The target is stringent starvation protein B from Nautiliaceae: MIFEDLEFRNLKEKHAKEILSFLLQKQEEFDILCAYRDIDFNPSLPKHISSQFKDVIIFSLANYTLSTAHFEGEKLVFEAGFGEENFGSVVSVPIETILQISQNDTPLFINVSASIPKPKEEKPKNPFALNPRNKKLLD

The starting design is a 67-residue minibinder: QKKKKKKKKSISVTANFEKKVGDKKQTFAVVIVFDADEDEDLEKEIEKKLKRKERMIEIYLKYYLLQ

A model of the two together, with the target as the first chain:
Amino acid sequence: MIFEDLEFRNLKEKHAKEILSFLLQKQEEFDILCAYRDIDFNPSLPKHISSQFKDVIIFSLANYTLSTAHFEGEKLVFEAGFGEENFGSVVSVPIETILQISQNDTPLFINVSASIPKPKEEKPKNPFALNPRNKKLLD
Amino acid sequence: QKKKKKKKKSISVTANFEKKVGDKKQTFAVVIVFDADEDEDLEKEIEKKLKRKERMIEIYLKYYLLQ
Repeated sequence: MIFEDLEFRNLKEKHAKEILSFLLQKQEEFDILCAYRDIDFNPSLPKHISSQFKDVIIFSLANYTLSTAHFEGEKLVFEAGFGEENFGSVVSVPIETILQISQNDTPLFINVSASIPKPKEEKPKNPFALNPRNKKLLD
Repeated sequence: QKKKKKKKKSISVTANFEKKVGDKKQTFAVVIVFDADEDEDLEKEIEKKLKRKERMIEIYLKYYLLQ
């Protein structure tokens, strides 16, 4: 199926980043629905808050949270508060986990591949294959 | 000053939804994180934010349940 193909998944991830970049540049409010599986919270959330998270999270990026949003590599990073105590954490969302981008309940982007964990990349058994110089020597 | 500080609070709300999976109803939780405006009725603001996520949640339930 096409949504399991790695090239197609990378294409959708690229498009998601472009749409997010546009929204951030314009400082437009938007919502993202994300698979929970690889979201990082720093500091880690208290257990009474994190125990609620199972499958997906919707983040509404507006006001302060939107003003802090930026990219770090292939991750969308922003500050948000959690729970009734407003526990502050820096949230790092891998763009490949973003299932939807929406504005006022109007879908702007949908990526069904994001609900499926990426296949584990086989790590090179040869450490030299991780070095870009070594790859160029193979041509 | 004091109002601006409260106006910038981020909050999270857990909304519970039911979906039929086969013959069973399954409950799932969606956490929605948003900035709260202290000048608004908080309960009405939460209700408004949840309403504005209904399509996003419907699309998720319809197309993404591969787990």

The binder's second strand pairs with the target's backbone at I58 and S60, while its first strand lies by target G81 and N86. Its second helix covers a largely nonpolar patch including target L33, I58, L99 and I110, bordered by target D31, Q100 and D105. All structures and binding changes here are computed predictions, unconfirmed by measurement. Each design is made from the best one so far, called the parent sequence.

## Design 1

In what direction, if any, would V30Y/Y60R move predicted binding?

Sharply downward. In the parent sequence, V30 on the second strand rests against target I58, and Y60 on the second helix covers target L33, V56 and L99. Extra bulk or a charge may suit this greasy surface poorly, but the variant cannot be placed reliably, so the cause is uncertain.

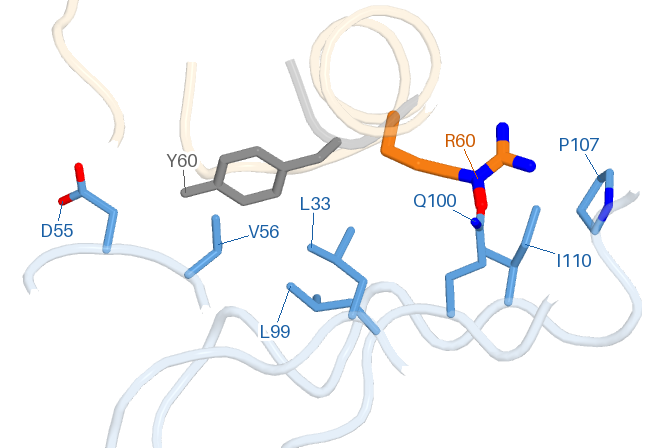
Y60R, with the old side chain gray and the new one orange, near target L33, V56 and L99 in blue. Here and below, any dashes link polar atoms that lie close in one sampled model; the text counts only contacts that most of the models share.

## Design 2

What consequence does I11E/D35K/K51V/R52H have for binding?

It is predicted to weaken. On the second strand, D35 hydrogen-bonds to target T65, and on the helix R52 does so to target N104. Their replacements lose those bonds, and V33 loses its backbone pairing with target I58. Positions 11 and 51 stay peripheral, so the missing bonds are a plausible cause.

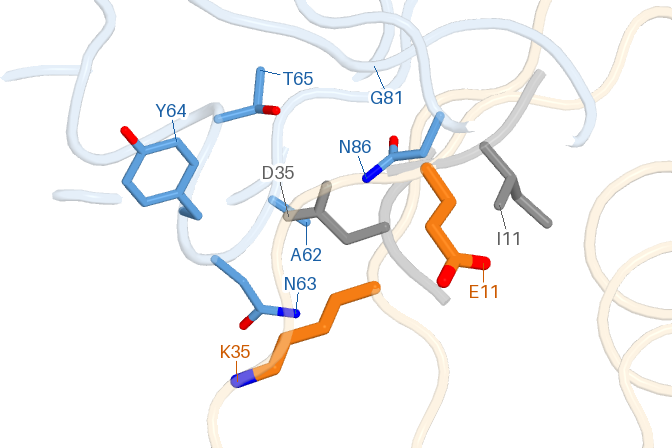
D35K and I11E with target N63, T65, G81 and N86.

## Design 3

Which binds more tightly, the K7R/K8E/V33F/R55K variant or the parent sequence?

The variant is predicted to, and it becomes the parent sequence. The binder shifts, and F33 reaches beyond valine's partners, target F59 and F82, to target L61, T65, F78 and A80. Filling this mostly hydrophobic pocket may outweigh the hydrogen bonds to target D105 lost with R55K, though no replacement is tested alone. R7 and E8, on the first helix, only graze target N86.

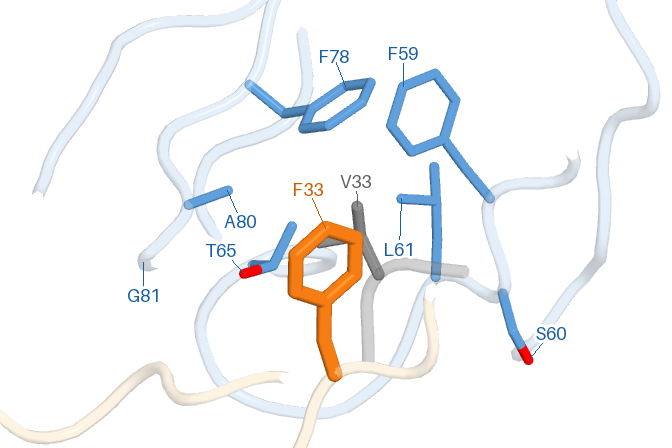
V33F, with the old binder laid onto the new pose, among target F59, L61, T65, F78 and A80.

## Design 4

Does I11R/F34Y weaken or strengthen the binder's grip?

It greatly strengthens the modelled grip, and both replacements are carried forward. On the first strand, I11 hardly reached the target, whereas the longer, polar R11 lies against target N86. Y34, like the phenylalanine before it, only brushes target N63. These modest changes do not fully explain so large a gain.

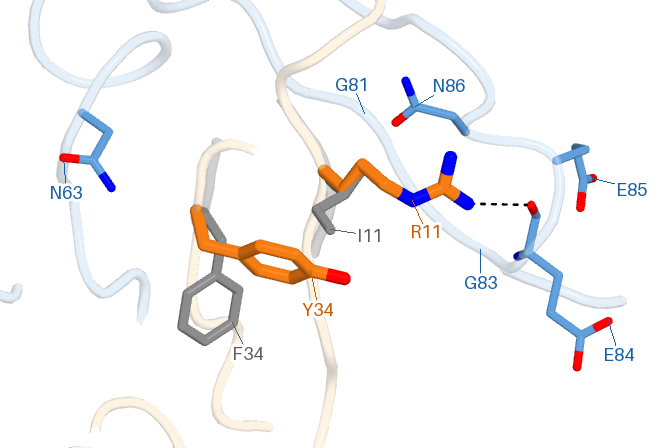
I11R and F34Y near target N63, E84, E85 and N86.

## Design 5

What does S10Q/T14I do to affinity?

It leaves predicted affinity about the same, so the parent sequence stays. On the first strand, Q10 reaches target A80 and bonds to the backbone of target G81, but gives up serine's bond to target T65. I14 adds contact with target F53. The gains and the loss may cancel.

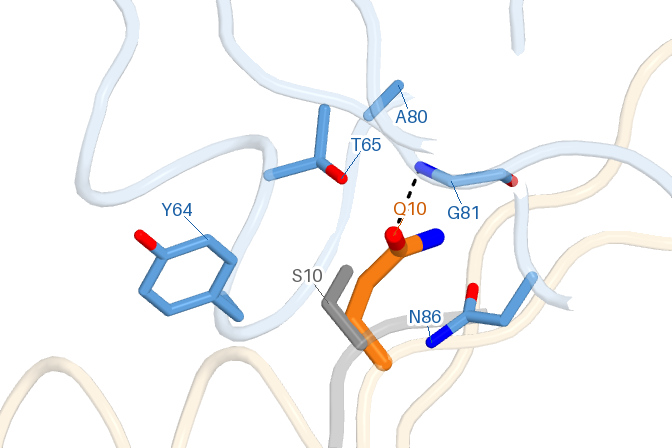
S10Q beside target Y64, T65, A80 and G81.

## Design 6

Which way, if any, would R52Y/M56S move binding?

Downward, by prediction. From the second helix, M56 spreads over target D31, I32, L33, I58, Q100 and S102. Serine keeps only the backbone hydrogen bond to target Q100. Y52 adds contact with target D105, which probably cannot make up for the space methionine leaves empty.

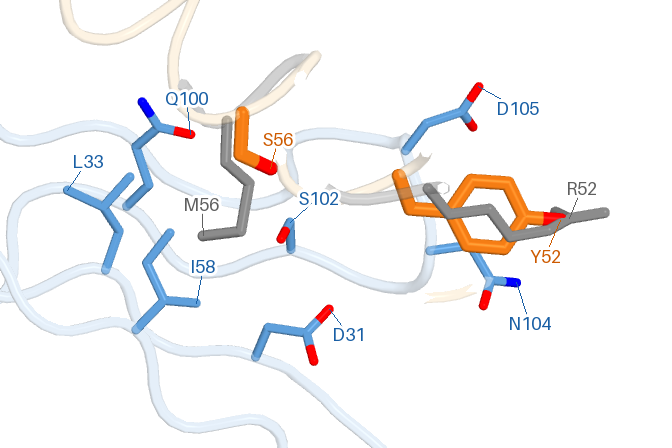
M56S and R52Y with target D31, L33, I58, Q100 and N104.

## Design 7

What follows for binding from R7K/R11I/F33V?

Computed binding becomes much weaker. Restoring these starting residues shifts the binder, and positions 7 and 11 lose their hold on target Y64, E79 and N86. V33 pairs with the target's backbone but falls short of target L61, T65, F78 and A80. This supports the value of the three larger residues as a group.

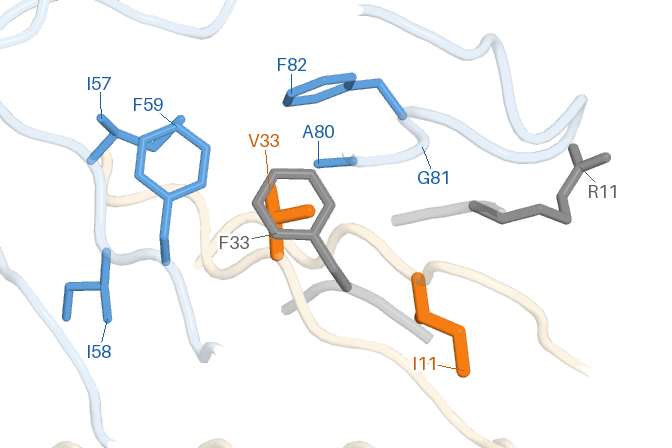
F33V and R11I, with the old binder laid onto the new pose, near target F59, A80, G81 and F82.

## Design 8

Set S10Q/K53A/I59R against the parent sequence: which binds more tightly?

The variant is expected to, and it becomes the parent sequence. Q10 again reaches target A80 and G81, this time keeping the bond to target T65. On the second helix, R59 retains isoleucine's contacts with target Q100, P107 and I110 and adds a hydrogen bond to that glutamine. Arginine's long stem and polar tip seem suited to this mixed surface. A53 gives up a salt bridge to target D31, which appears dispensable here.

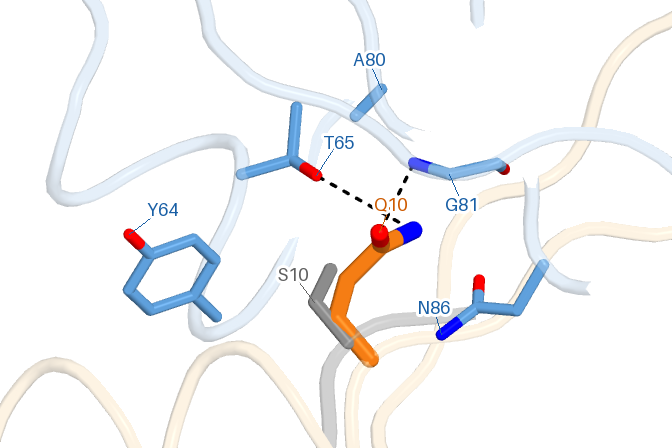
S10Q among target Y64, T65, A80, G81 and N86.

## Design 9

Does M56I/Y63I loosen or tighten the grip?

It loosens the predicted grip. Branched I56 loses methionine's contacts with target I32 and Q100, including the backbone hydrogen bond. Further along the helix, I63 touches target I110 but misses target V112, which tyrosine reached. Either loss of reach could contribute.

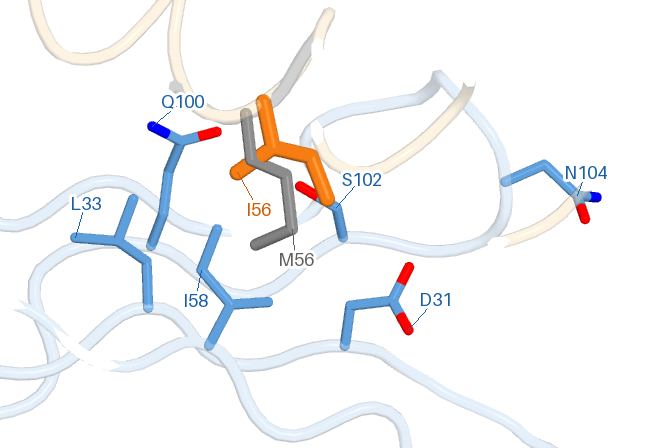
M56I, with the old binder laid onto the new pose, near target D31, L33, Q100 and S102.

## Design 10

What does Q1N/T14I do to affinity?

Computed affinity is essentially unchanged, and neither replacement is kept. The binder's first residue makes no lasting contact in either form. Position 14 trades target Q52 for target F53, apparently an even exchange.

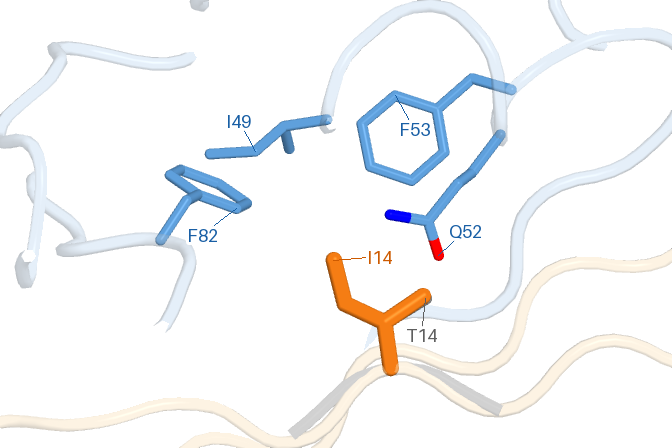
T14I near target I49, Q52, F53 and F82.

## Design 11

In what direction, if any, would N16L/M56I/Y63I move binding?

Predicted binding stays about where it was, as does the parent sequence. I56 and I63 lose the same contacts as in design 9, while L16 on the first strand lies against target Q52 in place of asparagine's hydrogen bond. Since only N16L separates the two designs, leucine seems to offset the cost in the helix.

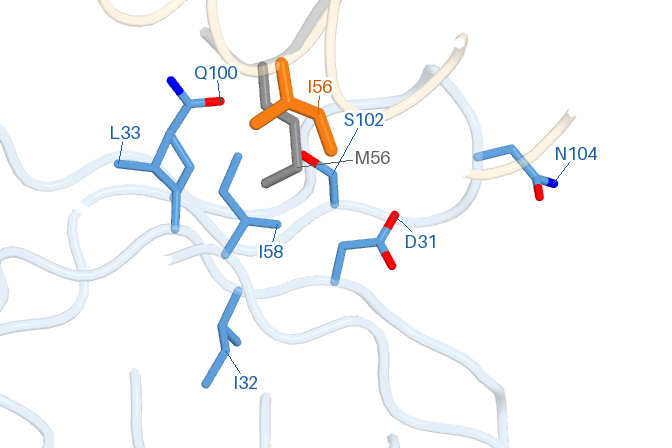
M56I with target D31, I32, L33, Q100 and S102.

## Design 12

What consequence does Q10K/I32Q/D35N/Y60Q have for binding?

Modelled binding becomes weaker. K10 loses hydrogen bonds to target T65 and N86, and N35 loses one to the backbone of target Y64. Q60 gains a bond to target Q100 but leaves target V56, while Q32 still meets target S60. Lost polar anchors and the missing aromatic ring are both plausible causes.

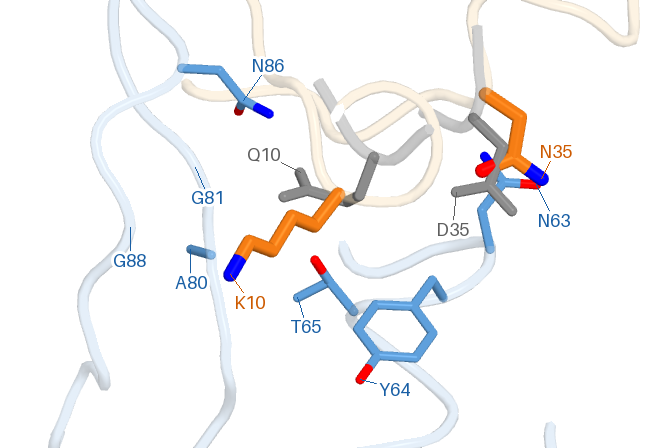
Q10K and D35N near target N63, Y64, T65, G81 and N86.

## Design 13

Which binds more tightly, T14I/Y64K or the parent sequence?

Neither; they look equivalent in the prediction, so the parent sequence stays. I14 again swaps target Q52 for target F53. Near the end of the helix, the binder's Y64 rests on target S115, which lysine only skims. That contact seems to matter little.

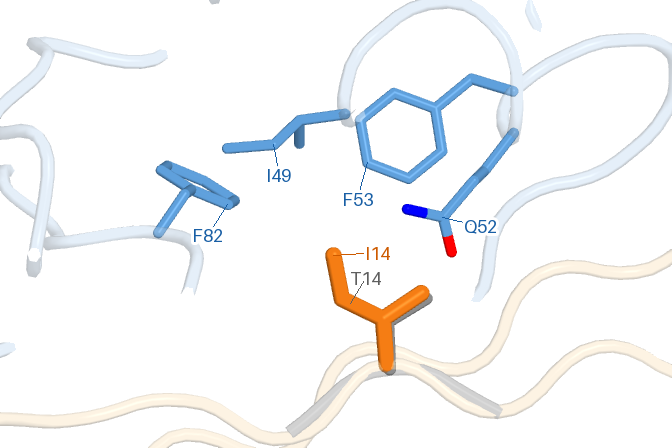
T14I beside target Q52, F53 and F82.

## Design 14

Does K3F/Q10E/V30M/Y63F weaken or strengthen the grip?

It is predicted to weaken it greatly. The local contacts hardly explain this: F3 gains contact with target Y64, while M30 and F63 keep their predecessors' partners. E10 bonds to the backbone of target Y64 and T65 but leaves target A80 and G81. Elsewhere, F33 loses target F78 and its backbone pairing with target S60, suggesting a less well seated strand.

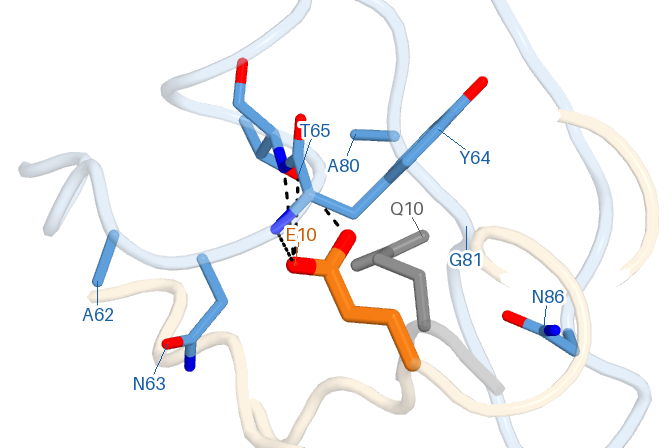
Q10E with target Y64, T65, A80 and G81.

## Design 15

What does Q26M/D35N/R59Q do to affinity?

It lowers expected affinity sharply. The shorter Q59 loses arginine's hydrogen bond to target Q100 and its close fit against target P107 and I110. N35 loses the bond to the backbone of target Y64, while M26 keeps contact with target D55. Weakening helix and strand anchors together may account for the drop.

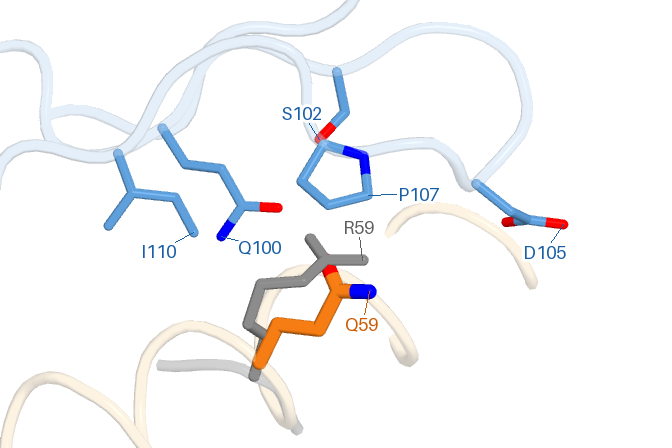
R59Q near target Q100, D105, P107 and I110.

## Design 16

Which way, if any, would R7V/I32V/E38Q/R59K move binding?

Far downward, in the prediction. K59 keeps the positive charge but loses the hydrogen bond to target Q100 and contact with target P107 and I110. V7 still meets target Y64, V32 scarcely reaches target S60, and Q38, in a loop, has no lasting contact. F33 also loses its backbone pairing with target S60, so the cost may be spread across the interface.

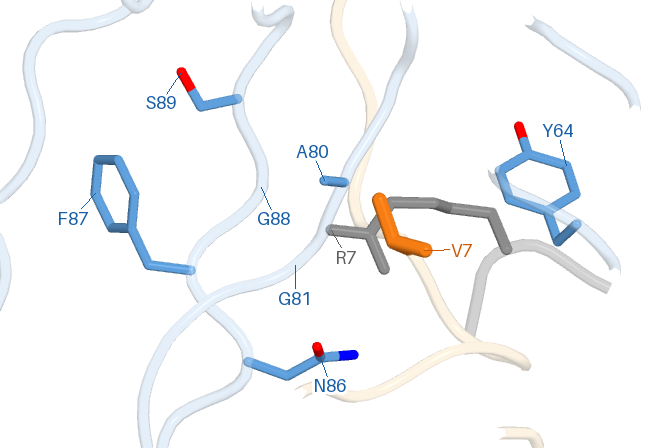
R7V near target Y64, A80, G81 and N86.

## What does this target want from a binder?

The best sequence is design 8, predicted to bind far better than the start: QKKKKKREKQRSVTANFEKKVGDKKQTFAVVIFYDADEDEDLEKEIEKKLKRAEKMIERYLKYYLLQ

It carries K7R/K8E/S10Q/I11R/V33F/F34Y/K53A/R55K/I59R.

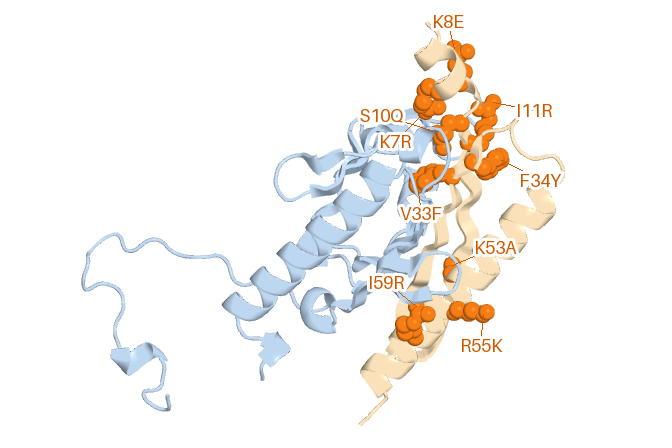
The whole final complex, target pale blue and binder pale orange, with side chains that differ from the start as orange spheres.

The predictions favor a second strand paired with target V56, I58 and S60, with a large aromatic side chain at binder position 33 filling the pocket around target F59, L61 and F78. Around it they favor polar residues: Q10 bridging target T65 and G81, R11 against target N86, and D35 bonding to the backbone of target Y64.

On the second helix, they favor a long, flexible nonpolar residue such as M56, arginine at 59 for target Q100, and an aromatic ring at 60 over target L33, V56 and L99. Binder positions 1, 14 and 64 appear tolerant of the replacements tried.

They argue against shrinking binder positions 33 or 56, replacing D35, R59 or Y60, putting a charge at position 10, or disturbing the strand pairing. Because replacements came in groups, these preferences for individual positions remain inferences.